Antibody substitutions at a charged helical site on a carboxymuconolactone decarboxylase-like protein

A surface that mixes acids and bases is difficult to bind, because a charge that suits one residue may repel its neighbour, and burying either means stripping away water. The site considered here, on a bacterial carboxymuconolactone decarboxylase-like domain-containing protein, is such a surface and is mostly helical. The structures and outcomes below come from a structural model, so they are plausible predictions that no measurement has confirmed.

Target sequence: MDERMKELFAIGASAAVNCHPCIEHHLAECDRLGIDRAQVKAAAEVGLMVNRGAAAKTRDKLDALLGKAESRTGGASSCGCSS

Starting antibody Fv: VH: EVQLQESGPSLVKPSQTLSLTCSVTGDSVSTRLWSWIRKFPGNKLEYMGYIYFHGKTVYHPSLKSRISITRDTSKNQYYLQLNSVTTEDTATYYCARGSFGYWGQGTSVTVSS VL: DIVLTQSPATLSVTPGDSVSLSCRASQSVSNNLHWYQQKSHESPRLLIKYTSELMSGIPSRFSGSGSGTDFTLSINSVETEDFGMYFCQQNGKKPGTFGGGTKLEIK

Here is the predicted structure of the unmutated complex.
Amino acid sequence: MDERMKELFAIGASAAVNCHPCIEHHLAECDRLGIDRAQVKAAAEVGLMVNRGAAAKTRDKLDALLGKAESRTGGASSCGCSS
Amino acid sequence: EVQLQESGPSLVKPSQTLSLTCSVTGDSVSTRLWSWIRKFPGNKLEYMGYIYFHGKTVYHPSLKSRISITRDTSKNQYYLQLNSVTTEDTATYYCARGSFGYWGQGTSVTVSS
Amino acid sequence: DIVLTQSPATLSVTPGDSVSLSCRASQSVSNNLHWYQQKSHESPRLLIKYTSELMSGIPSRFSGSGSGTDFTLSINSVETEDFGMYFCQQNGKKPGTFGGGTKLEIK
Repeated sequence: MDERMKELFAIGASAAVNCHPCIEHHLAECDRLGIDRAQVKAAAEVGLMVNRGAAAKTRDKLDALLGKAESRTGGASSCGCSS
Repeated sequence: EVQLQESGPSLVKPSQTLSLTCSVTGDSVSTRLWSWIRKFPGNKLEYMGYIYFHGKTVYHPSLKSRISITRDTSKNQYYLQLNSVTTEDTATYYCARGSFGYWGQGTSVTVSS
Repeated sequence: DIVLTQSPATLSVTPGDSVSLSCRASQSVSNNLHWYQQKSHESPRLLIKYTSELMSGIPSRFSGSGSGTDFTLSINSVETEDFGMYFCQQNGKKPGTFGGGTKLEIK
């Protein structure tokens, strides 16, 4: 696997798990390898997309086990579109 | 468009400190990675070191005891300091963006009595 | 440090000839091998990154090949503006290192 591809995956993974030291380390490696910052940003956005999905599922699980917190806006109980 | 311009003395005496400035336009020294490279008489090239976006530095092991790379983000400049120079430090010095890629024009430095 | 050995040291050719320049690494650098051209009184210009990726604005007569320890820069039909020094550089193992160069000169 090309070193550049490994580091792009690492940026995405680091963003997905909210590891700030990992993000700094792998961003430095991306710079050393000459990876365009637009590509690094795109990879990070993929990781953030995964993080949003995981966070939504965690919220659903907690609601199922603990009951929903009282909603100020009503109605947004179902699809991960809650306020 | 990125431009890098080296400046500093063209002649330094042995045992003194060589100080060079790289002025950067079109990009920020607080991002990416910024390098110093030198070319000796006889066309030998050497990476001296570089400074990362977060301010950490990496130096060539043979220079580690006498090199310093720093930056001033408000002036958008980064610097080379090489202590205790000898005639063997006579070279053309280049600043560069990245560990490979875009180089400045270079500045010739002679170390001589 | 990884030693990059370039050969030949000097290559004398006539415009229109096709040539190959060699760069050999003392250890594998995977594909992390780059080629520069330096003409008299100019800074080095990156021609090819990562073995074979031609930089924007570089003529298609330049190409790169190889892997691991053996790398080649090829110039198909040399033009007069191609004369100068050619350097390889590895950045796969720290510290990054350069080859000693090949001088391409007019016969």

Numbering runs sequentially along each chain. Antibody residues are marked heavy or light, and all others belong to the target. Each design is made from and compared with the best so far, called the parent.

Design 1 changes light asparagine 32 to histidine, light lysine 49 to glutamate and light glutamate 53 to tyrosine. In the parent, the asparagine hydrogen-bonds to target Glu3, the lysine lies near the like-charged Arg4, and the glutamate forms a salt bridge with Arg4. Predicted binding is far weaker. The model cannot place the antibody reliably, so contacts offer no explanation.

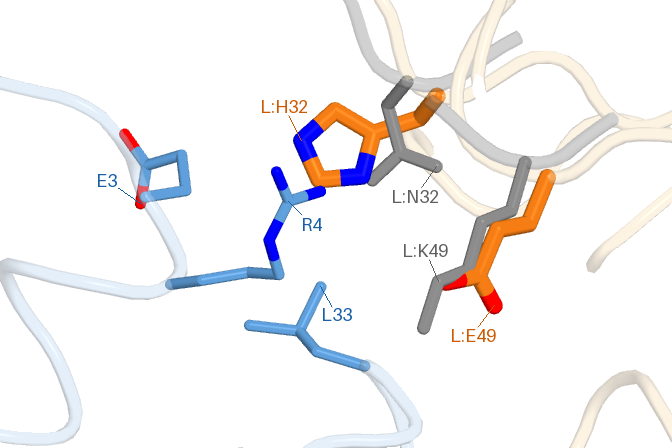
Light asparagine 32 to histidine and light lysine 49 to glutamate are shown with target Glu3, Arg4 and Leu33, with old side chains gray, new ones orange and target residues blue. The close-ups each come from a single predicted structure, whose polar contacts are dashed; some don't hold up in repeat predictions, and the text doesn't count them.

Design 2 changes heavy histidine 54 to lysine and light lysine 94 to arginine. The histidine only grazes Glu24 and Ala28, while light Lys94 pairs with Glu29 and rests against Arg32. The design comes out behind in the prediction. Heavy Lys54 gains a salt bridge to Glu24, and light Arg94 keeps the one to Glu29 but stops packing against Arg32 while staying near its charge, which may outweigh the gain.

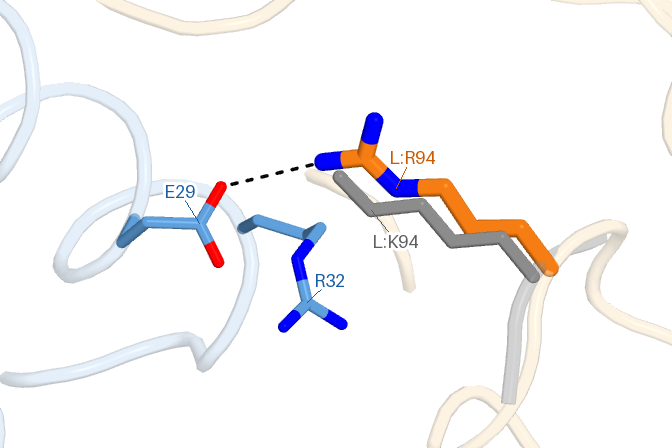
Light lysine 94 to arginine is shown with target Glu29 and Arg32.

Design 3 takes heavy phenylalanine 53 to tyrosine, light asparagine 31 to lysine and light asparagine 32 to leucine. The phenylalanine covers Glu24, Leu27 and Ala28, and the asparagines hydrogen-bond to Asp2 and Glu3, respectively. By the score, the result is inferior. Heavy Tyr53 bonds to the Glu24 backbone and light Leu32 meets Glu3, Arg4 and Leu33, but these contacts may not repay the lost asparagine bonds.

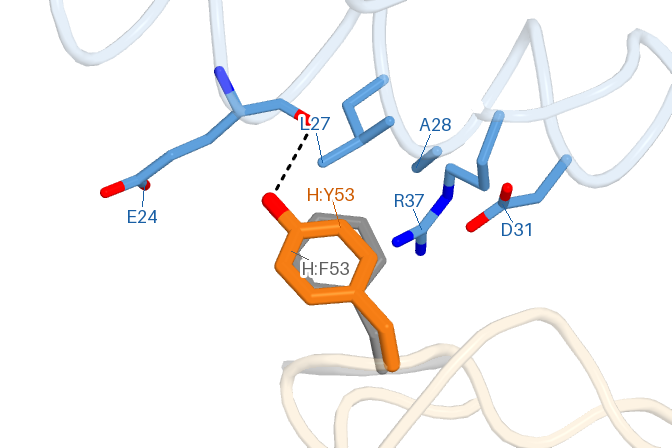
Heavy phenylalanine 53 to tyrosine appears beside target Glu24, Leu27 and Ala28.

Design 4 changes heavy serine 99 to glycine, light leucine 54 to arginine and light glycine 96 to glutamate. Of the old residues, only the serine holds the target, by a hydrogen bond to the Arg32 backbone. Predicted binding is stronger, and this becomes the parent. Light Glu96, in CDR-L3, forms a salt bridge with Arg32. That pairing is the likeliest cause, although not isolated, since heavy Gly99 makes only faint contact and light Arg54 none that persists.

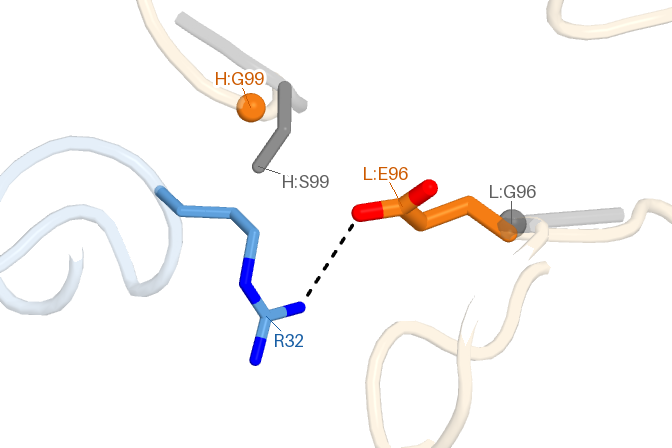
Heavy serine 99 to glycine and light glycine 96 to glutamate are drawn with target Arg32.

Design 5 converts heavy tyrosine 52 to threonine, heavy glycine 101 to lysine and light glycine 92 to leucine. The tyrosine touches Ala28 and hydrogen-bonds to Glu29, while neither glycine engages the target. The design comes out ahead in the prediction, and all three substitutions carry forward. Heavy Thr52 still touches Ala28, light Leu92 packs against Glu3, and the CDR-H1 backbone gains hydrogen bonds to Asp31 and Arg37. The smaller threonine may let the heavy chain settle closer.

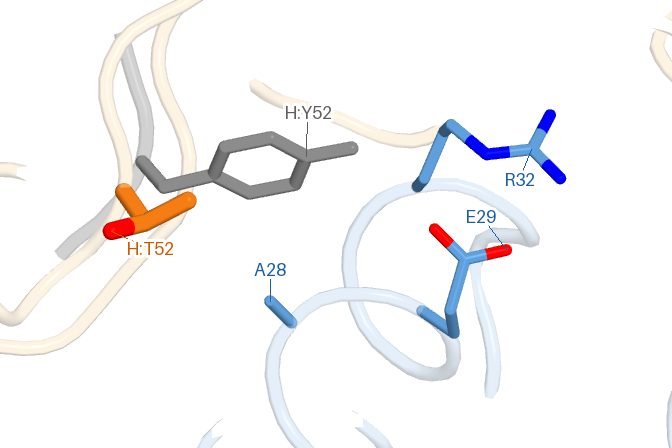
Heavy tyrosine 52 to threonine is shown with target Ala28, Glu29 and Arg32.

Design 6 changes heavy leucine 33 to glycine, light asparagine 31 to aspartate and light leucine 92 to isoleucine. The heavy leucine lies against Asp31 and Arg32, the asparagine bonds to Asp2, and the light leucine touches Glu3. Predicted binding weakens. Isoleucine preserves the Glu3 contact, so the likelier costs are the packing lost with glycine and the acid placed beside Asp2.

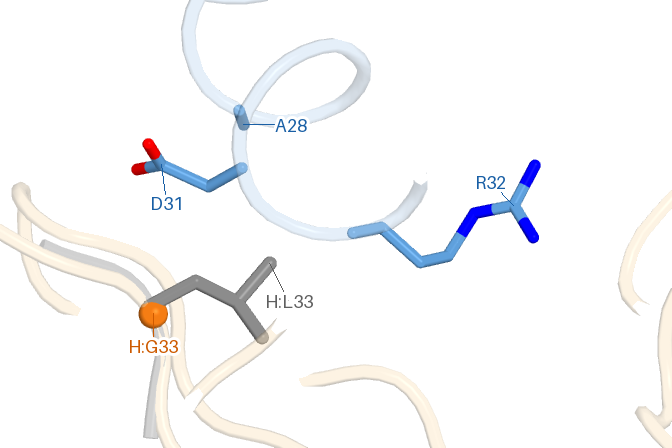
Heavy leucine 33 to glycine appears with target Ala28, Asp31 and Arg32.

Design 7 takes light tyrosine 50 to glutamine and light glutamate 96 to glutamine. The tyrosine, in CDR-L2, lies against Arg4 and hydrogen-bonds to the Leu33 backbone, and the glutamate pairs with Arg32. This design is far inferior by the score. Both glutamines keep the packing, but the hydrogen bond and salt bridge disappear, suggesting that filling the space is not enough.

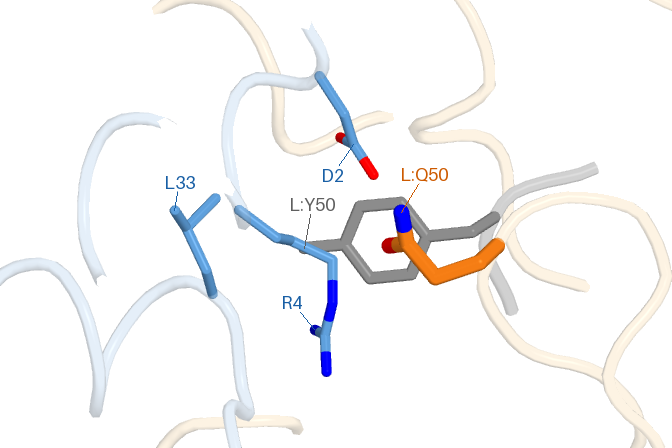
Light tyrosine 50 to glutamine is drawn with target Asp2, Arg4 and Leu33.

Design 8 changes heavy arginine 32 to lysine and light tyrosine 50 to arginine. The old arginine touches Arg37 despite their shared charge, and the tyrosine spans Arg4 and Leu33. The prediction puts the design behind. Heavy Lys32 still touches Arg37, but light Arg50 loses the backbone bond and sets a positive charge beside Arg4. Repulsion may explain why the light Glu53 salt bridge also breaks.

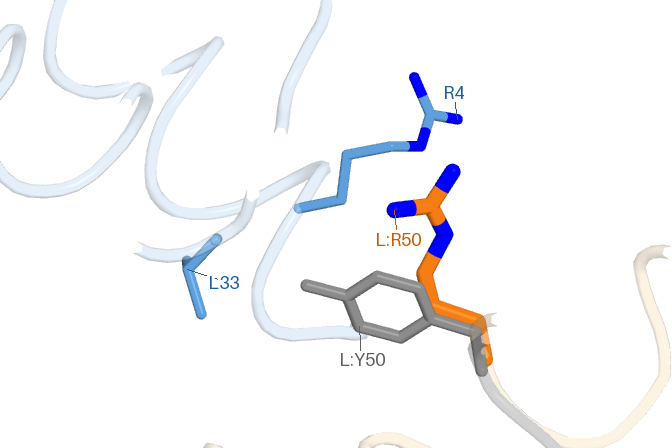
Light tyrosine 50 to arginine is shown with target Arg4 and Leu33.

Design 9 returns heavy threonine 52 to tyrosine, light arginine 54 to leucine and light leucine 92 to glycine. In the parent, the threonine touches Ala28, the leucine touches Glu3 and the arginine has no lasting partner. Predicted binding is weaker. Heavy Tyr52 still meets Ala28, but the Glu3 packing and the heavy-chain backbone bonds to Asp31 vanish, which suggests that those contacts contribute.

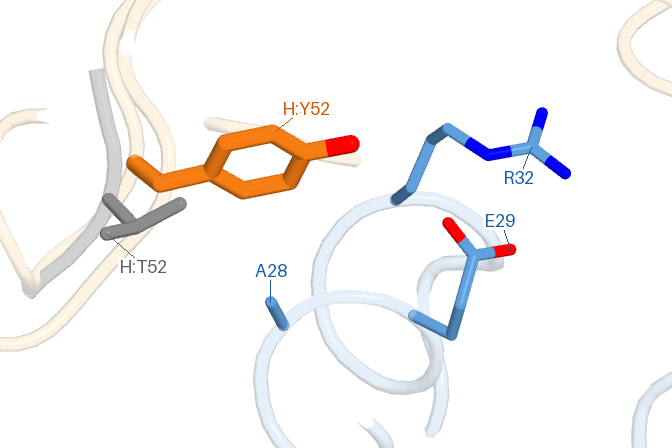
Heavy threonine 52 to tyrosine appears beside target Ala28, Glu29 and Arg32.

Design 10 converts heavy arginine 32 to leucine, heavy histidine 54 to glutamine and light asparagine 91 to glutamine. The old residues contact Arg37, Glu24 and Arg32, respectively. The design falls far behind in the prediction. Each replacement keeps its partner, and heavy Gln54 adds a hydrogen bond, so local contacts do not explain the result. The cost may lie in the lost bonds from the heavy-chain backbone to Asp31 and Arg37.

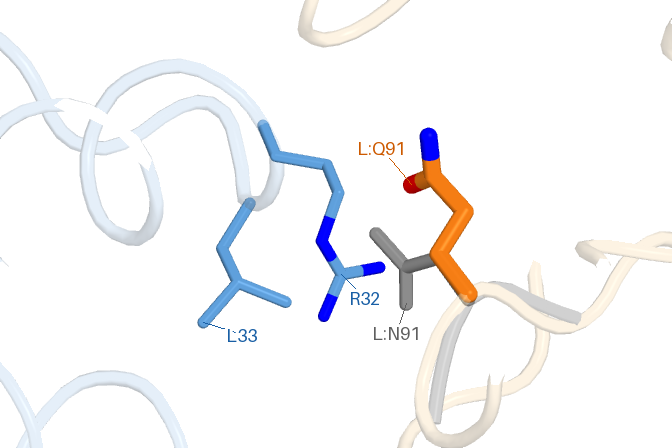
Light asparagine 91 to glutamine is drawn with target Arg32 and Leu33.

Design 11 changes light asparagine 31 to tyrosine, light tyrosine 50 to arginine and light leucine 92 to tyrosine. Between them, the old residues hold Asp2, Glu3, Arg4 and the Leu33 backbone. The combination is inferior by the score. Light Tyr92 maintains the Glu3 packing, but the hydrogen bonds to Asp2 and Leu33 go. Light Arg50 again accompanies loss of the salt bridge to Arg4, consistent with repulsion.

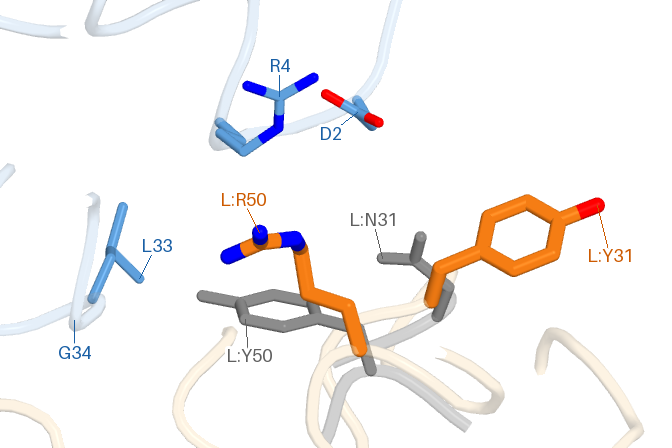
Light tyrosine 50 to arginine and light asparagine 31 to tyrosine are shown with target Asp2, Arg4 and Leu33.

Design 12 takes heavy leucine 33 to serine and light glutamate 96 to tryptophan. Both old residues pack against Arg32, and the glutamate also balances its charge. Predicted binding is much weaker. No dependable arrangement of the complex emerges, so disruption around Arg32 is only a conjecture.

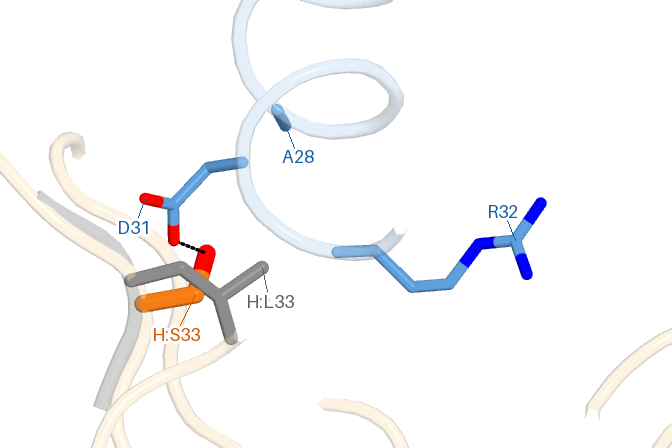
Heavy leucine 33 to serine appears with target Ala28, Asp31 and Arg32.

Design 13 changes heavy glycine 99 to tyrosine, light tyrosine 50 to glutamate and light asparagine 91 to glutamine. The glycine and asparagine bond through their backbones to Asp31 and Arg32, respectively, and the tyrosine holds Arg4 and Leu33. By the score, the design is far inferior. Heavy Tyr99 reaches Gly34 and light Gln91 adds a bond to the Arg32 backbone, but the Asp31 bonds are lost. Light Glu50 scarcely reaches Arg4, so an opposite charge appears not to replace the ring.

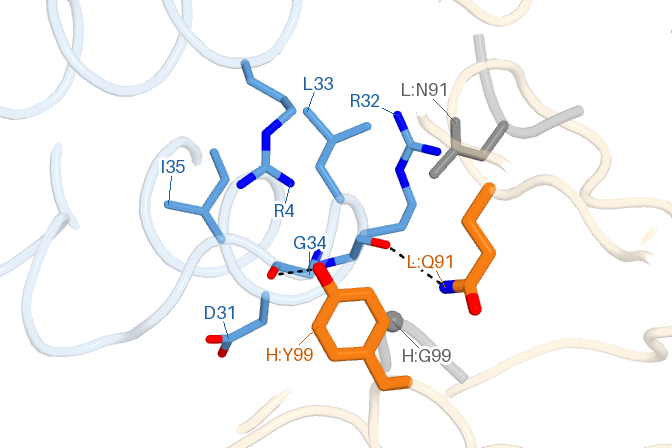
Heavy glycine 99 to tyrosine and light asparagine 91 to glutamine are drawn with target Asp31, Arg32 and Gly34.

Design 14 converts heavy arginine 32 to glutamate, heavy tyrosine 50 to phenylalanine and light asparagine 32 to lysine. The arginine rests on Arg37 and the tyrosine on target Arg32, while the asparagine brushes Glu3 and Leu33. The design comes out far behind in the prediction. Although the new charges look complementary to the target, the model finds no trustworthy placement, leaving the cause unresolved.

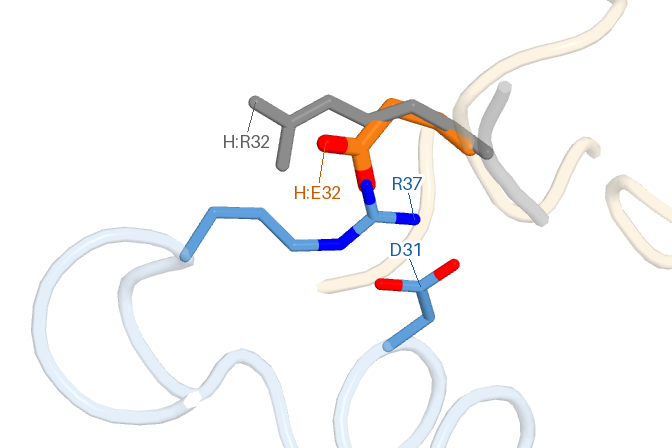
Heavy arginine 32 to glutamate is shown with target Asp31 and Arg37, with the variant laid onto the parent's pose.

Design 15 changes heavy arginine 32 to glutamate, heavy phenylalanine 53 to methionine and light glutamate 53 to glutamine. The old residues meet Arg37, the patch around Leu27, and Arg4, respectively. Predicted binding is far weaker. Heavy Glu32 ends up near the like-charged Asp31 instead of pairing with Arg37, the methionine makes little contact, and the Arg4 salt bridge becomes a hydrogen bond. Any of these could contribute.

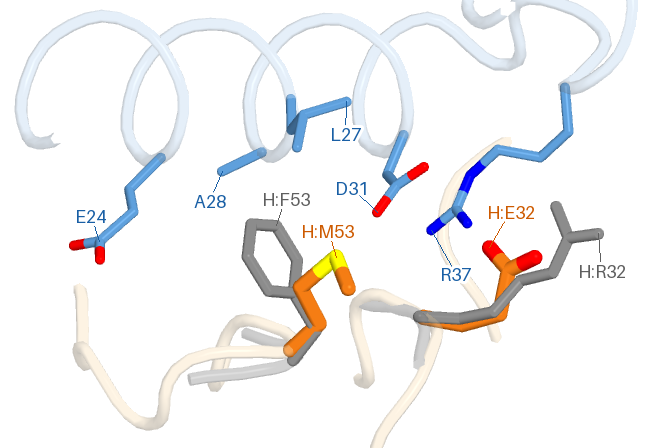
Heavy phenylalanine 53 to methionine and heavy arginine 32 to glutamate appear with target Leu27, Asp31 and Arg37.

Design 16 takes light tyrosine 50 to valine, light glutamate 53 to valine and light leucine 92 to tryptophan. The tyrosine and glutamate both engage Arg4, and the leucine touches Glu3. The prediction places this design far behind. Tryptophan spreads over Asp2 and Glu3, and light Val50 still touches Arg4. However, valine side chains can supply neither the bond to Leu33 nor the salt bridge, probably the greater loss.

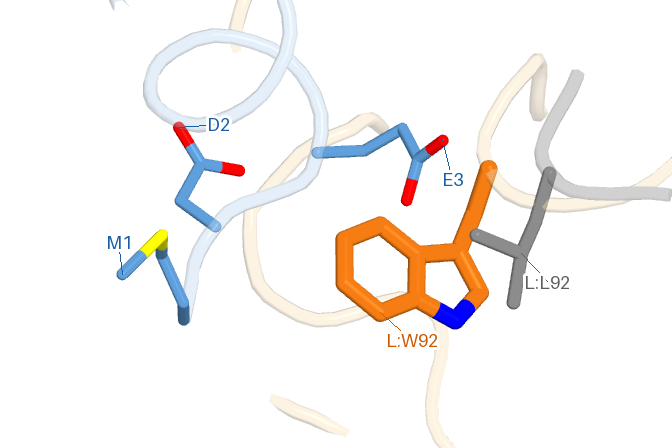
Light leucine 92 to tryptophan is drawn with target Met1, Asp2 and Glu3.

Design 17 changes heavy phenylalanine 53 to proline and light serine 52 to asparagine. The phenylalanine, in CDR-H2, covers Glu24, Leu27 and Ala28, whereas the serine has no stable target contact. The design is superior by the score and becomes the parent. Proline keeps the nonpolar contacts with Leu27 and Ala28, gives up the charged Glu24 and may stiffen the loop. Light Asn52 does not engage the target, though an indirect effect remains possible.

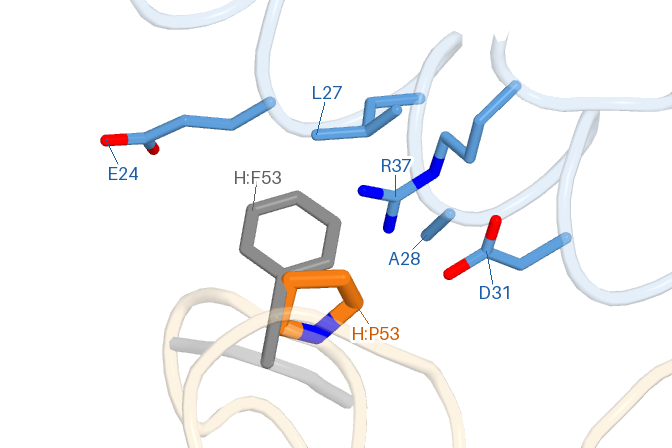
Heavy phenylalanine 53 to proline is shown with target Glu24, Leu27 and Ala28.

Design 18 converts heavy leucine 33 to tyrosine, heavy tyrosine 50 to tryptophan and heavy histidine 54 to threonine. The leucine packs against Asp31 and Arg32, the tyrosine against Arg32 and the histidine against Glu24. Predicted binding is much weaker. Heavy Tyr33 retains only Asp31, the tryptophan makes glancing contact, and CDR-H2 loses its packing against Glu24, Leu27 and Ala28. The larger rings may push this loop off the helix.

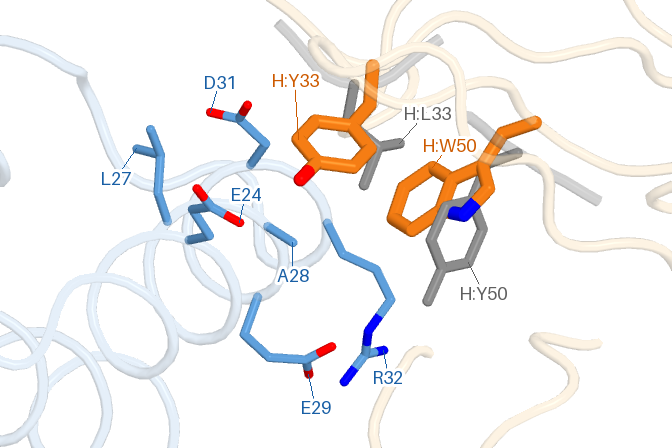
Heavy leucine 33 to tyrosine and heavy tyrosine 50 to tryptophan appear with target Ala28, Asp31 and Arg32.

Design 17 is the best overall, far ahead of the start in the prediction and with a confidently modelled interface. It combines heavy Thr52, Pro53, Gly99 and Lys101 with light Asn52, Arg54, Leu92 and Glu96.

Final antibody Fv: VH: EVQLQESGPSLVKPSQTLSLTCSVTGDSVSTRLWSWIRKFPGNKLEYMGYITPHGKTVYHPSLKSRISITRDTSKNQYYLQLNSVTTEDTATYYCARGGFKYWGQGTSVTVSS VL: DIVLTQSPATLSVTPGDSVSLSCRASQSVSNNLHWYQQKSHESPRLLIKYTNERMSGIPSRFSGSGSGTDFTLSINSVETEDFGMYFCQQNLKKPETFGGGTKLEIK

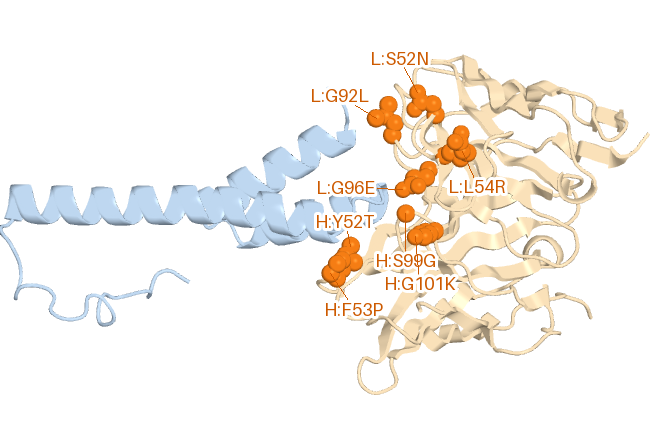
The whole final complex is shown with the target pale blue, the binder pale orange and the side chains that differ from the start as orange spheres.

The predictions favor a binder that engages target Arg32 and Arg4 with both packing and an acidic partner. For Arg32, that means glutamate at light 96, leucine at heavy 33 and tyrosine at heavy 50, with light Lys94 alongside pairing with Glu29. For Arg4, it means glutamate at light 53 and tyrosine at light 50, which also bonds to the Leu33 backbone. Nearby, Asp2 appears to suit a neutral hydrogen-bonding asparagine at light 31, and Glu3 a leucine at light 92.

On the heavy chain, the predictions favor compact residues, with threonine at heavy 52 and proline at heavy 53 over the Leu27 and Ala28 patch, and glycine at heavy 99, whose backbone bonds to Asp31. They disfavor designs that add like charges beside Asp2, Arg4 or Asp31, replace light Tyr50, remove either arginine's acidic partner, or shrink or enlarge heavy Leu33. Because every design combines substitutions, these preferences for individual positions remain inferences.